Interviewer: The target is a bacterial ACT domain-containing protein: MVAKQLSIFLENKSGRLTEVTEVLAKEGVNLSALCIAENADFGILRGIVSEPDKAYKALKDNHFAVNVTDVVGISCPNIPGSLSKVLRFLSDEGVFIEYMYSFANGNTANVIIRPNDMENCIRVLTEKKVDLLAASDLYKL

The starting design is a 74-residue minibinder: GEEREIILSDDIARIQAEALAYVARLWKEFKAKYPNSDGSVTIRLYDRKGRLLFILNFRSRGGEKTLTLARVPN

Where do they meet?

Designer: Every structure and effect here is a prediction, with no binding measurements behind it. Binder strand 4 pairs its backbone with target Ser32, Leu34, Ile36 and Glu38. Binder helix 1 lies against target Leu17, Thr21 and Leu31, and reaches Glu38 through a salt bridge.

Interviewer: Binder Thr66 touches target Ala37, and Leu67 pairs with and rests against target Ile36. What does p.Thr66Phe + p.Leu67Glu do?

Designer: It ranks far worse than the start, which remains the parent, our best design so far. No reliable pose emerges. Burying a charge beside target Ile36 may be costly, but neither mutation is isolated.

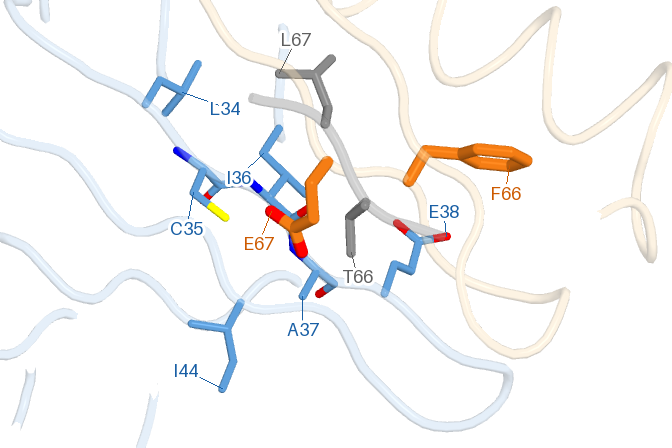
Mutant p.Thr66Phe + p.Leu67Glu is overlaid on the parent's pose, with old side chains gray, new ones orange and target residues, including Ile36 and Ala37, blue. Throughout, dashed lines are the polar contacts of just the one model drawn; the description keeps to bonds found in a majority of the models.

Interviewer: Ala70, on binder strand 4, touches target Phe103. What about p.Ala70Trp?

Designer: It is predicted to strengthen binding and becomes the parent. Trp70 reaches target Phe103, Asn110 and Leu141, probably covering surface that a methyl group leaves open. Binder Leu20 also gains target Leu24 and Ala25, although Gln16 and Leu67 lose some contacts.

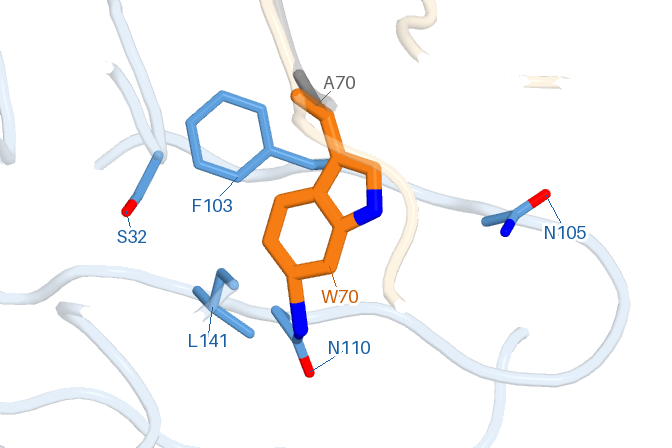
Mutation p.Ala70Trp is shown with target Phe103, Asn110 and Leu141.

Interviewer: Binder Ile55, on strand 3, grazes target Ala104 and Asn105. How does p.Ile55Asn fare?

Designer: It is far less likely to bind, by the model. Asn55 still grazes Ala104, but binder Leu20 loses its new contacts and Trp70 loses target Leu141. A polar side chain may unsettle the binder's own packing.

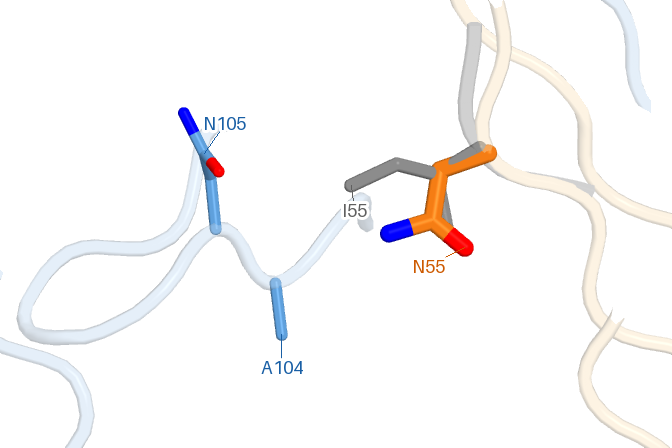
Mutation p.Ile55Asn appears beside target Ala104 and Asn105.

Interviewer: And p.Glu64Val + p.Leu69Ile + p.Val72Ala? Binder Leu69 touches target Leu31 and pairs with Leu34, while the other two only skim the target.

Designer: That mutant ranks far worse. Ile69 keeps the backbone pairing but packs against Leu34 instead, and binder Leu20 leaves target Leu24 and Ala25. Branching nearer the backbone might displace the helix, though any of the mutations could contribute.

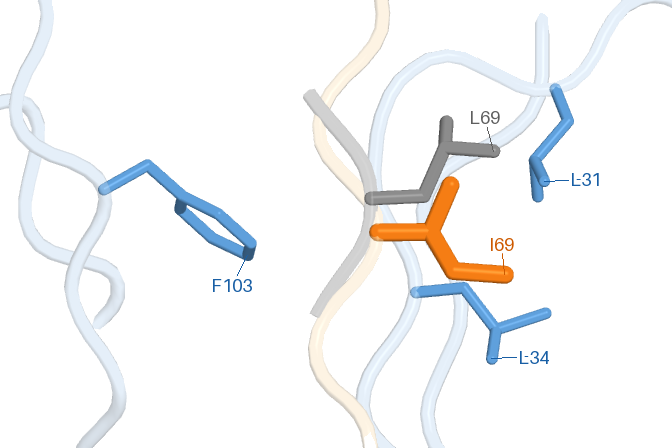
Mutation p.Leu69Ile is drawn with target Leu31, Leu34 and Phe103.

Interviewer: In this parent, binder Leu67 only pairs its backbone with target Ile36. What happens with p.Leu67Ile?

Designer: It is expected to hurt greatly. Ile67 adds packing against Ile36, yet binder Leu20 again loses target Leu24 and Ala25. Side-chain shape seems to matter here even when hydrophobicity is preserved.

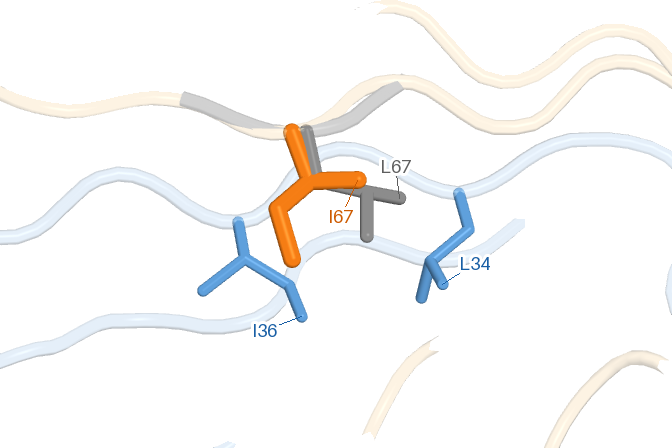
Target Leu34 and Ile36 accompany p.Leu67Ile.

Interviewer: Binder Lys31 makes the salt bridge to target Glu38, and Trp70 covers target Phe103, Asn110 and Leu141. What of p.Lys31Arg + p.Trp70Leu?

Designer: The pair ranks worse. Arg31 keeps the bridge and adds target Lys13, while Leu70 touches target Phe103 and Asn105. Losing the broad ring is a plausible cause, but the arginine's effect cannot be separated.

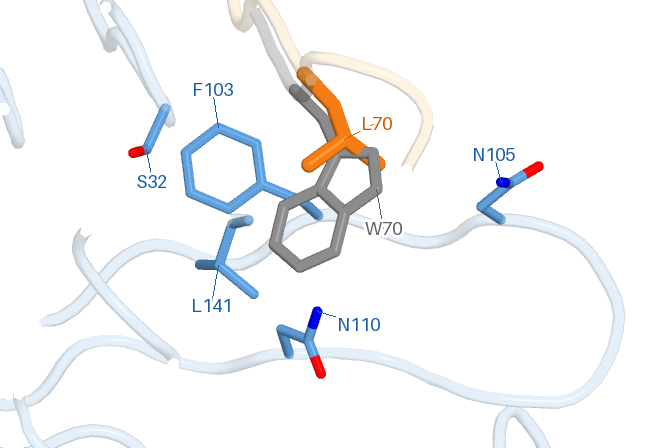
Mutation p.Trp70Leu is shown with target Phe103, Asn105, Asn110 and Leu141.

Interviewer: Consider p.Gln16Arg + p.Leu67Glu. Binder Gln16, on the helix, touches target Asn30 and hydrogen-bonds to the Leu31 backbone; binder Leu67 pairs with target Ile36.

Designer: Binding is predicted to weaken sharply, and the binder cannot be placed with confidence. Both mutants carrying Glu67 behave this way, which casts suspicion on that charge without clearing Arg16.

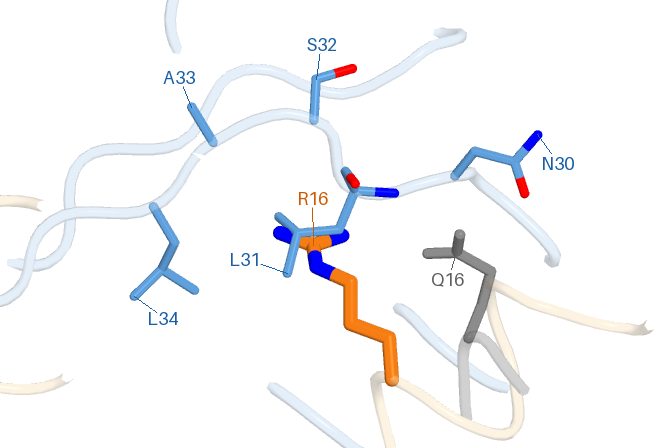
Mutation p.Gln16Arg is overlaid on the parent's pose near target Asn30 and Leu31.

Interviewer: What about p.Gln16Asn + p.Phe58Leu? Gln16 has those same contacts, and Phe58, on binder strand 3, has no lasting target contact.

Designer: This mutant is more likely to bind, by the model, and both mutations join the parent. Asn16 keeps the bond to target Leu31 and adds one to Asn30. The shorter amide may fit this loop better, though Leu58 could act through the binder's fold.

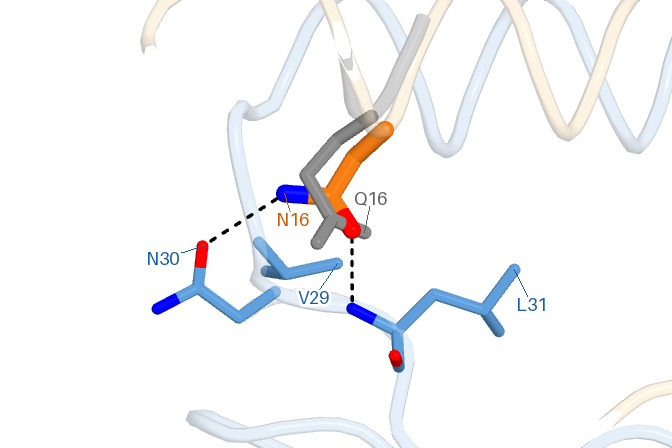
Mutation p.Gln16Asn appears with target Val29, Asn30 and Leu31.

Interviewer: Binder Ala24 now touches target Thr18, and Pro73, in a binder loop, brushes target Leu141. How does p.Ala24Leu + p.Pro73Leu rank?

Designer: Far worse. Leu24 on the binder contacts target Leu17, Thr18 and Thr21, but its helix neighbours Leu20 and Trp27 lose packing. The extra bulk may wedge the helices apart, with Leu73's share unknown.

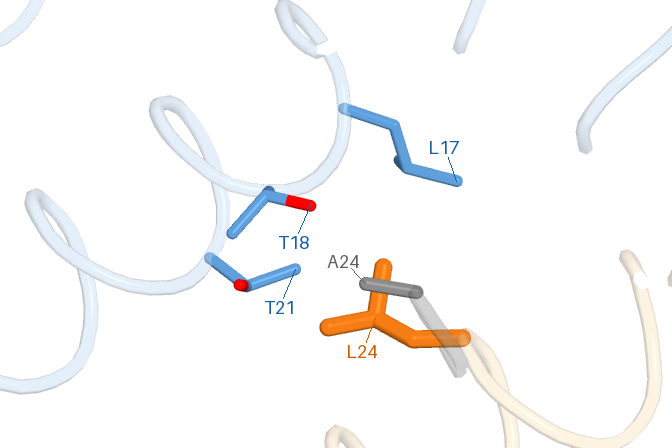
Target Leu17, Thr18 and Thr21 are drawn around p.Ala24Leu.

Interviewer: And p.Ile12Pro + p.Trp70Ala? Binder Ile12 makes no consistent target contact, while Trp70 currently touches target Phe103 and Ala104.

Designer: Together they are expected to hurt badly. Ala70 retains only Phe103. This undoes an earlier gain, and proline may also disrupt helix 1.

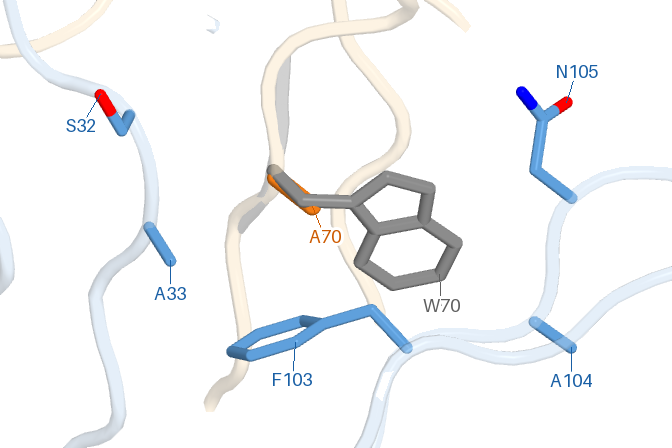
Mutation p.Trp70Ala is shown beside target Phe103 and Ala104.

Interviewer: Binder Asn16 bonds to target Asn30 and Leu31, binder Ala17 touches target Ala25, and binder Arg71 holds target Ser32 and Leu141. What does p.Asn16Asp + p.Ala17Gly + p.Arg71Gln do?

Designer: It makes binding much less likely, by the model. Asp16 merely grazes Asn30, Gly17 loses Ala25, and Gln71 keeps only the backbone pairing with Ser32. Aspartate lacks the amide's hydrogen-bond donor and glycine tends to loosen helices, so several losses may add up.

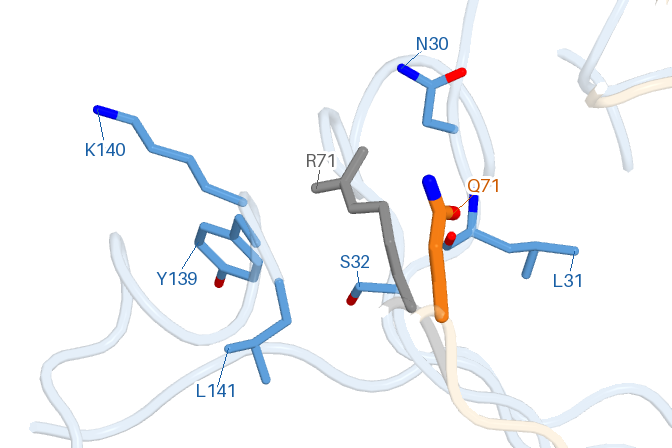
Mutation p.Arg71Gln appears with target Ser32 and Leu141.

Interviewer: Take p.Ala24Asp + p.Asp47Asn + p.Glu64Leu. Binder Ala24 touches target Thr18, loop residue Asp47 has no steady partner on the target, and Glu64 skims target Ala37 and Glu38.

Designer: It ranks better, and all three are carried forward. Asp24 hydrogen-bonds to both the side chain and backbone of Thr18, and binder Lys28 also bonds to that threonine. Asn47 and Leu64 make little or no target contact. The new polar bonds are a likely explanation, although Asp24 is not isolated.

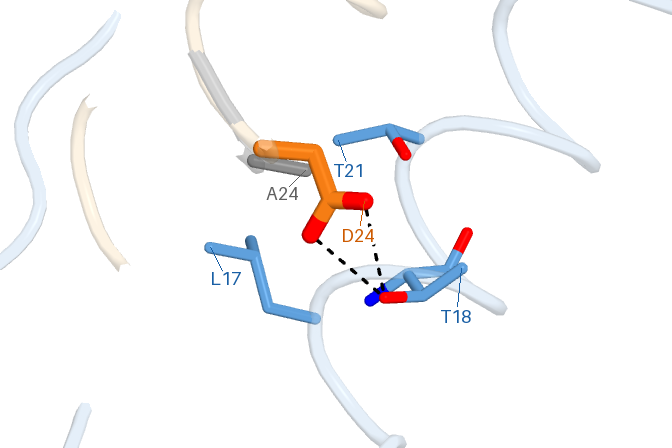
Mutation p.Ala24Asp is drawn with target Leu17, Thr18 and Thr21.

Interviewer: Binder Ala17 sits against target Ala25. How about p.Ala17Asn?

Designer: Predicted binding is much weaker. Asn17 still touches Ala25, but binder Leu20 loses both that residue and target Leu24. The helices probably approach too closely here for a larger, polar group.

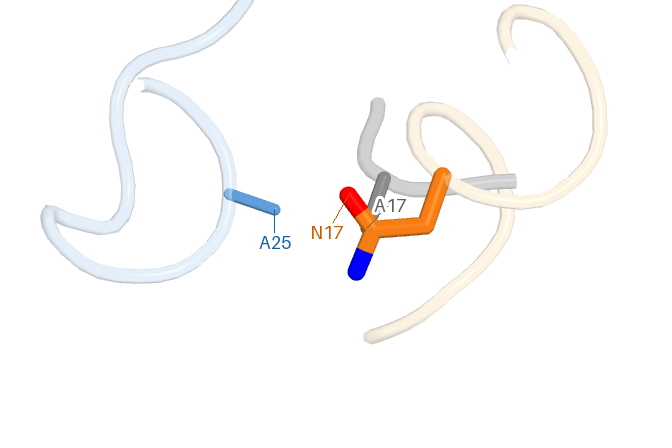
Target Ala25 is shown beside p.Ala17Asn.

Interviewer: Binder Leu69 pairs its backbone with target Leu34. What comes of p.Leu69Tyr?

Designer: The mutant ranks far below the parent. Tyr69 keeps the pairing and packs against Leu34, but binder Asn16, Ala17 and Leu20 each lose contact with part of the target. The ring may crowd the space between strand and helix.

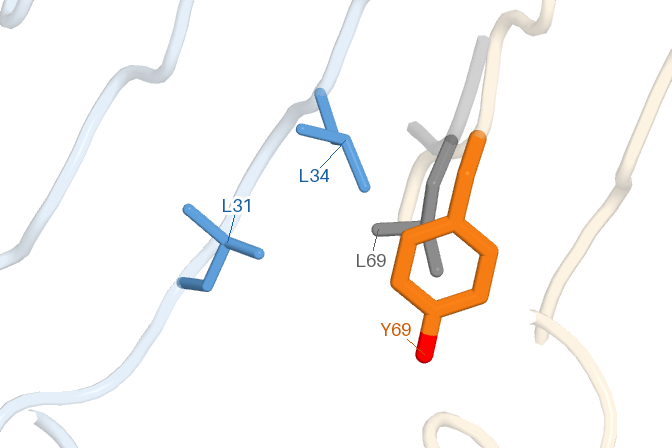
Mutation p.Leu69Tyr appears with target Leu31 and Leu34.

Interviewer: And p.Leu67Met, where the parent's leucine both pairs with and touches target Ile36?

Designer: It is expected to hurt considerably. Methionine keeps those contacts and adds target Leu34, yet the binder helix loses its bond to target Asn30 and its packing against target Leu24 and Ala25. As with isoleucine, a local gain seems to come at the helix's expense.

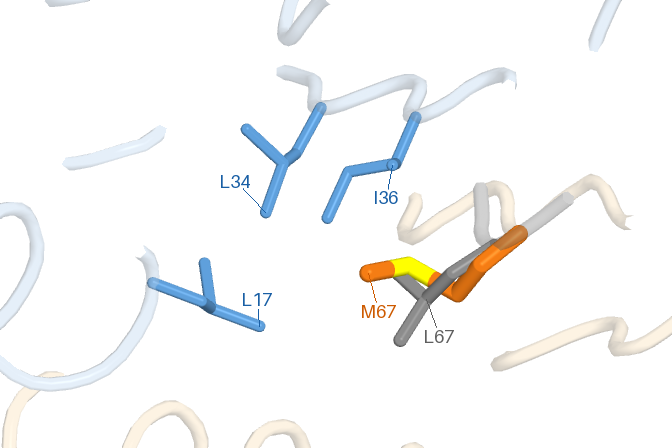
Target Leu17, Leu34 and Ile36 are drawn with p.Leu67Met.

Interviewer: Trp27, on the binder helix, spans target Leu17, Ile36 and Glu38. What does p.Trp27Arg change?

Designer: The design becomes far less likely to bind, by the model. Arg27 forms a salt bridge with Glu38 but gives up the ring's packing, and binder Asn16 and Ala17 lose contacts. A charge pair apparently cannot replace that hydrophobic cover.

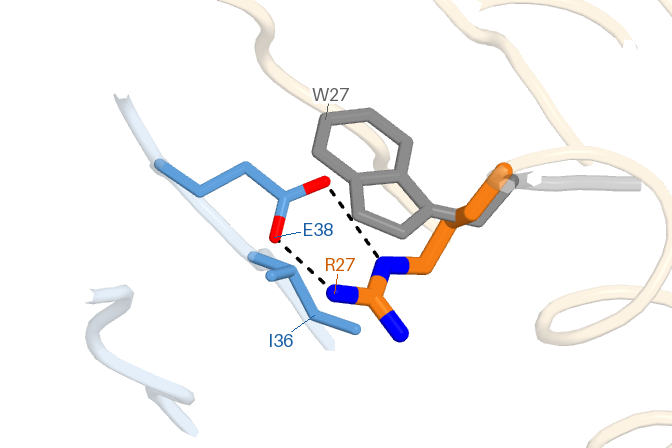
Mutation p.Trp27Arg is shown near target Ile36 and Glu38, with the parent overlaid on the mutant's pose.

Interviewer: What about p.Leu67Met + p.Trp70His? Leu67 holds target Ile36, and binder Trp70 now lies against target Ala33, Tyr101, Ser102, Phe103, Ile112 and Leu141.

Designer: It ranks far worse. The pose shifts, His70 touches Phe103 and bonds to the target's Ala104 backbone, and Met67 again adds target Leu34. Binder Asn16 loses its hydrogen bonds. Met67 alone is already predicted to hurt greatly, so histidine's share is unclear.

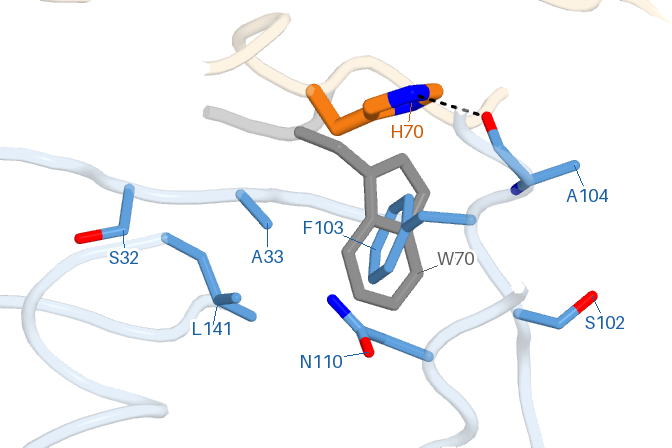
Mutation p.Trp70His appears with target Ala33, Phe103, Ala104 and Leu141.

Interviewer: Binder Asp24 hydrogen-bonds to target Thr18. How does p.Asp24Tyr fare?

Designer: It is predicted to weaken binding greatly. Tyr24 trades those bonds for packing against target Ser14 and Leu17, while binder Asn16 and Ala17 lose contacts. Like the leucine mutant, it suggests that bulk fits poorly here.

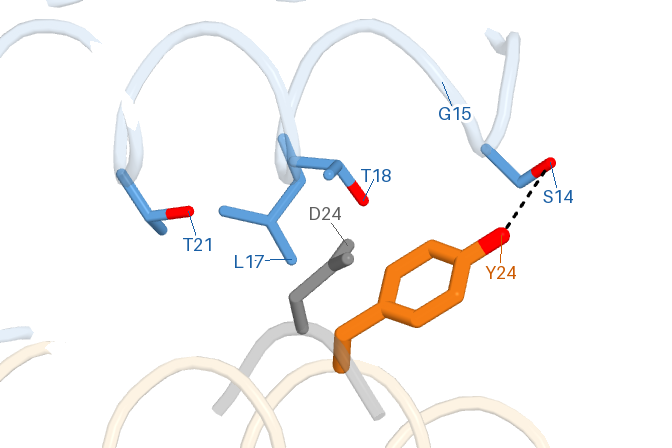
Mutation p.Asp24Tyr is drawn with target Ser14, Leu17 and Thr18.

Interviewer: Which design comes out best?

Designer: The one carrying p.Gln16Asn + p.Ala24Asp + p.Asp47Asn + p.Phe58Leu + p.Glu64Leu + p.Ala70Trp. It ranks far better than the start and has a confidently predicted interface. Its sequence is: GEEREIILSDDIARINAEALAYVDRLWKEFKAKYPNSDGSVTIRLYNRKGRLLFILNLRSRGGLKTLTLWRVPN

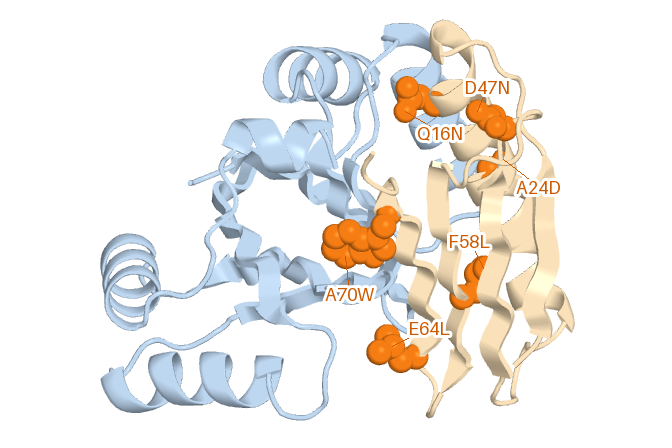
The final complex has the target in pale blue, the binder in pale orange and side chains that differ from the start as orange spheres.

Interviewer: So what does this target want from a binder?

Designer: The predictions favor a strand paired along target Ser32 to Glu38, with leucines at binder positions 67 and 69, tryptophan at 70 over target Phe103, and Arg71 reaching target Leu141. Hydrophobic Ile55 is preferred on the neighbouring binder strand.

On the binder helix, they favor a short amide at 16 for target Asn30 and Leu31, a small Ala17, and Leu20 seated against target Leu24 and Ala25. Binder Asp24 and Lys28 supply polar partners for target Thr18, binder Trp27 covers target Leu17 and Ile36, and binder Lys31 meets target Glu38. The preferences for Asn16, Asp24 and Arg71 rest partly or wholly on combined mutations.

They disfavor charge at binder position 67, reshaping either strand leucine, bulk at 17 or 24, and replacing either interface tryptophan. A new local contact tends to rank worse when the helix loses its seat in exchange.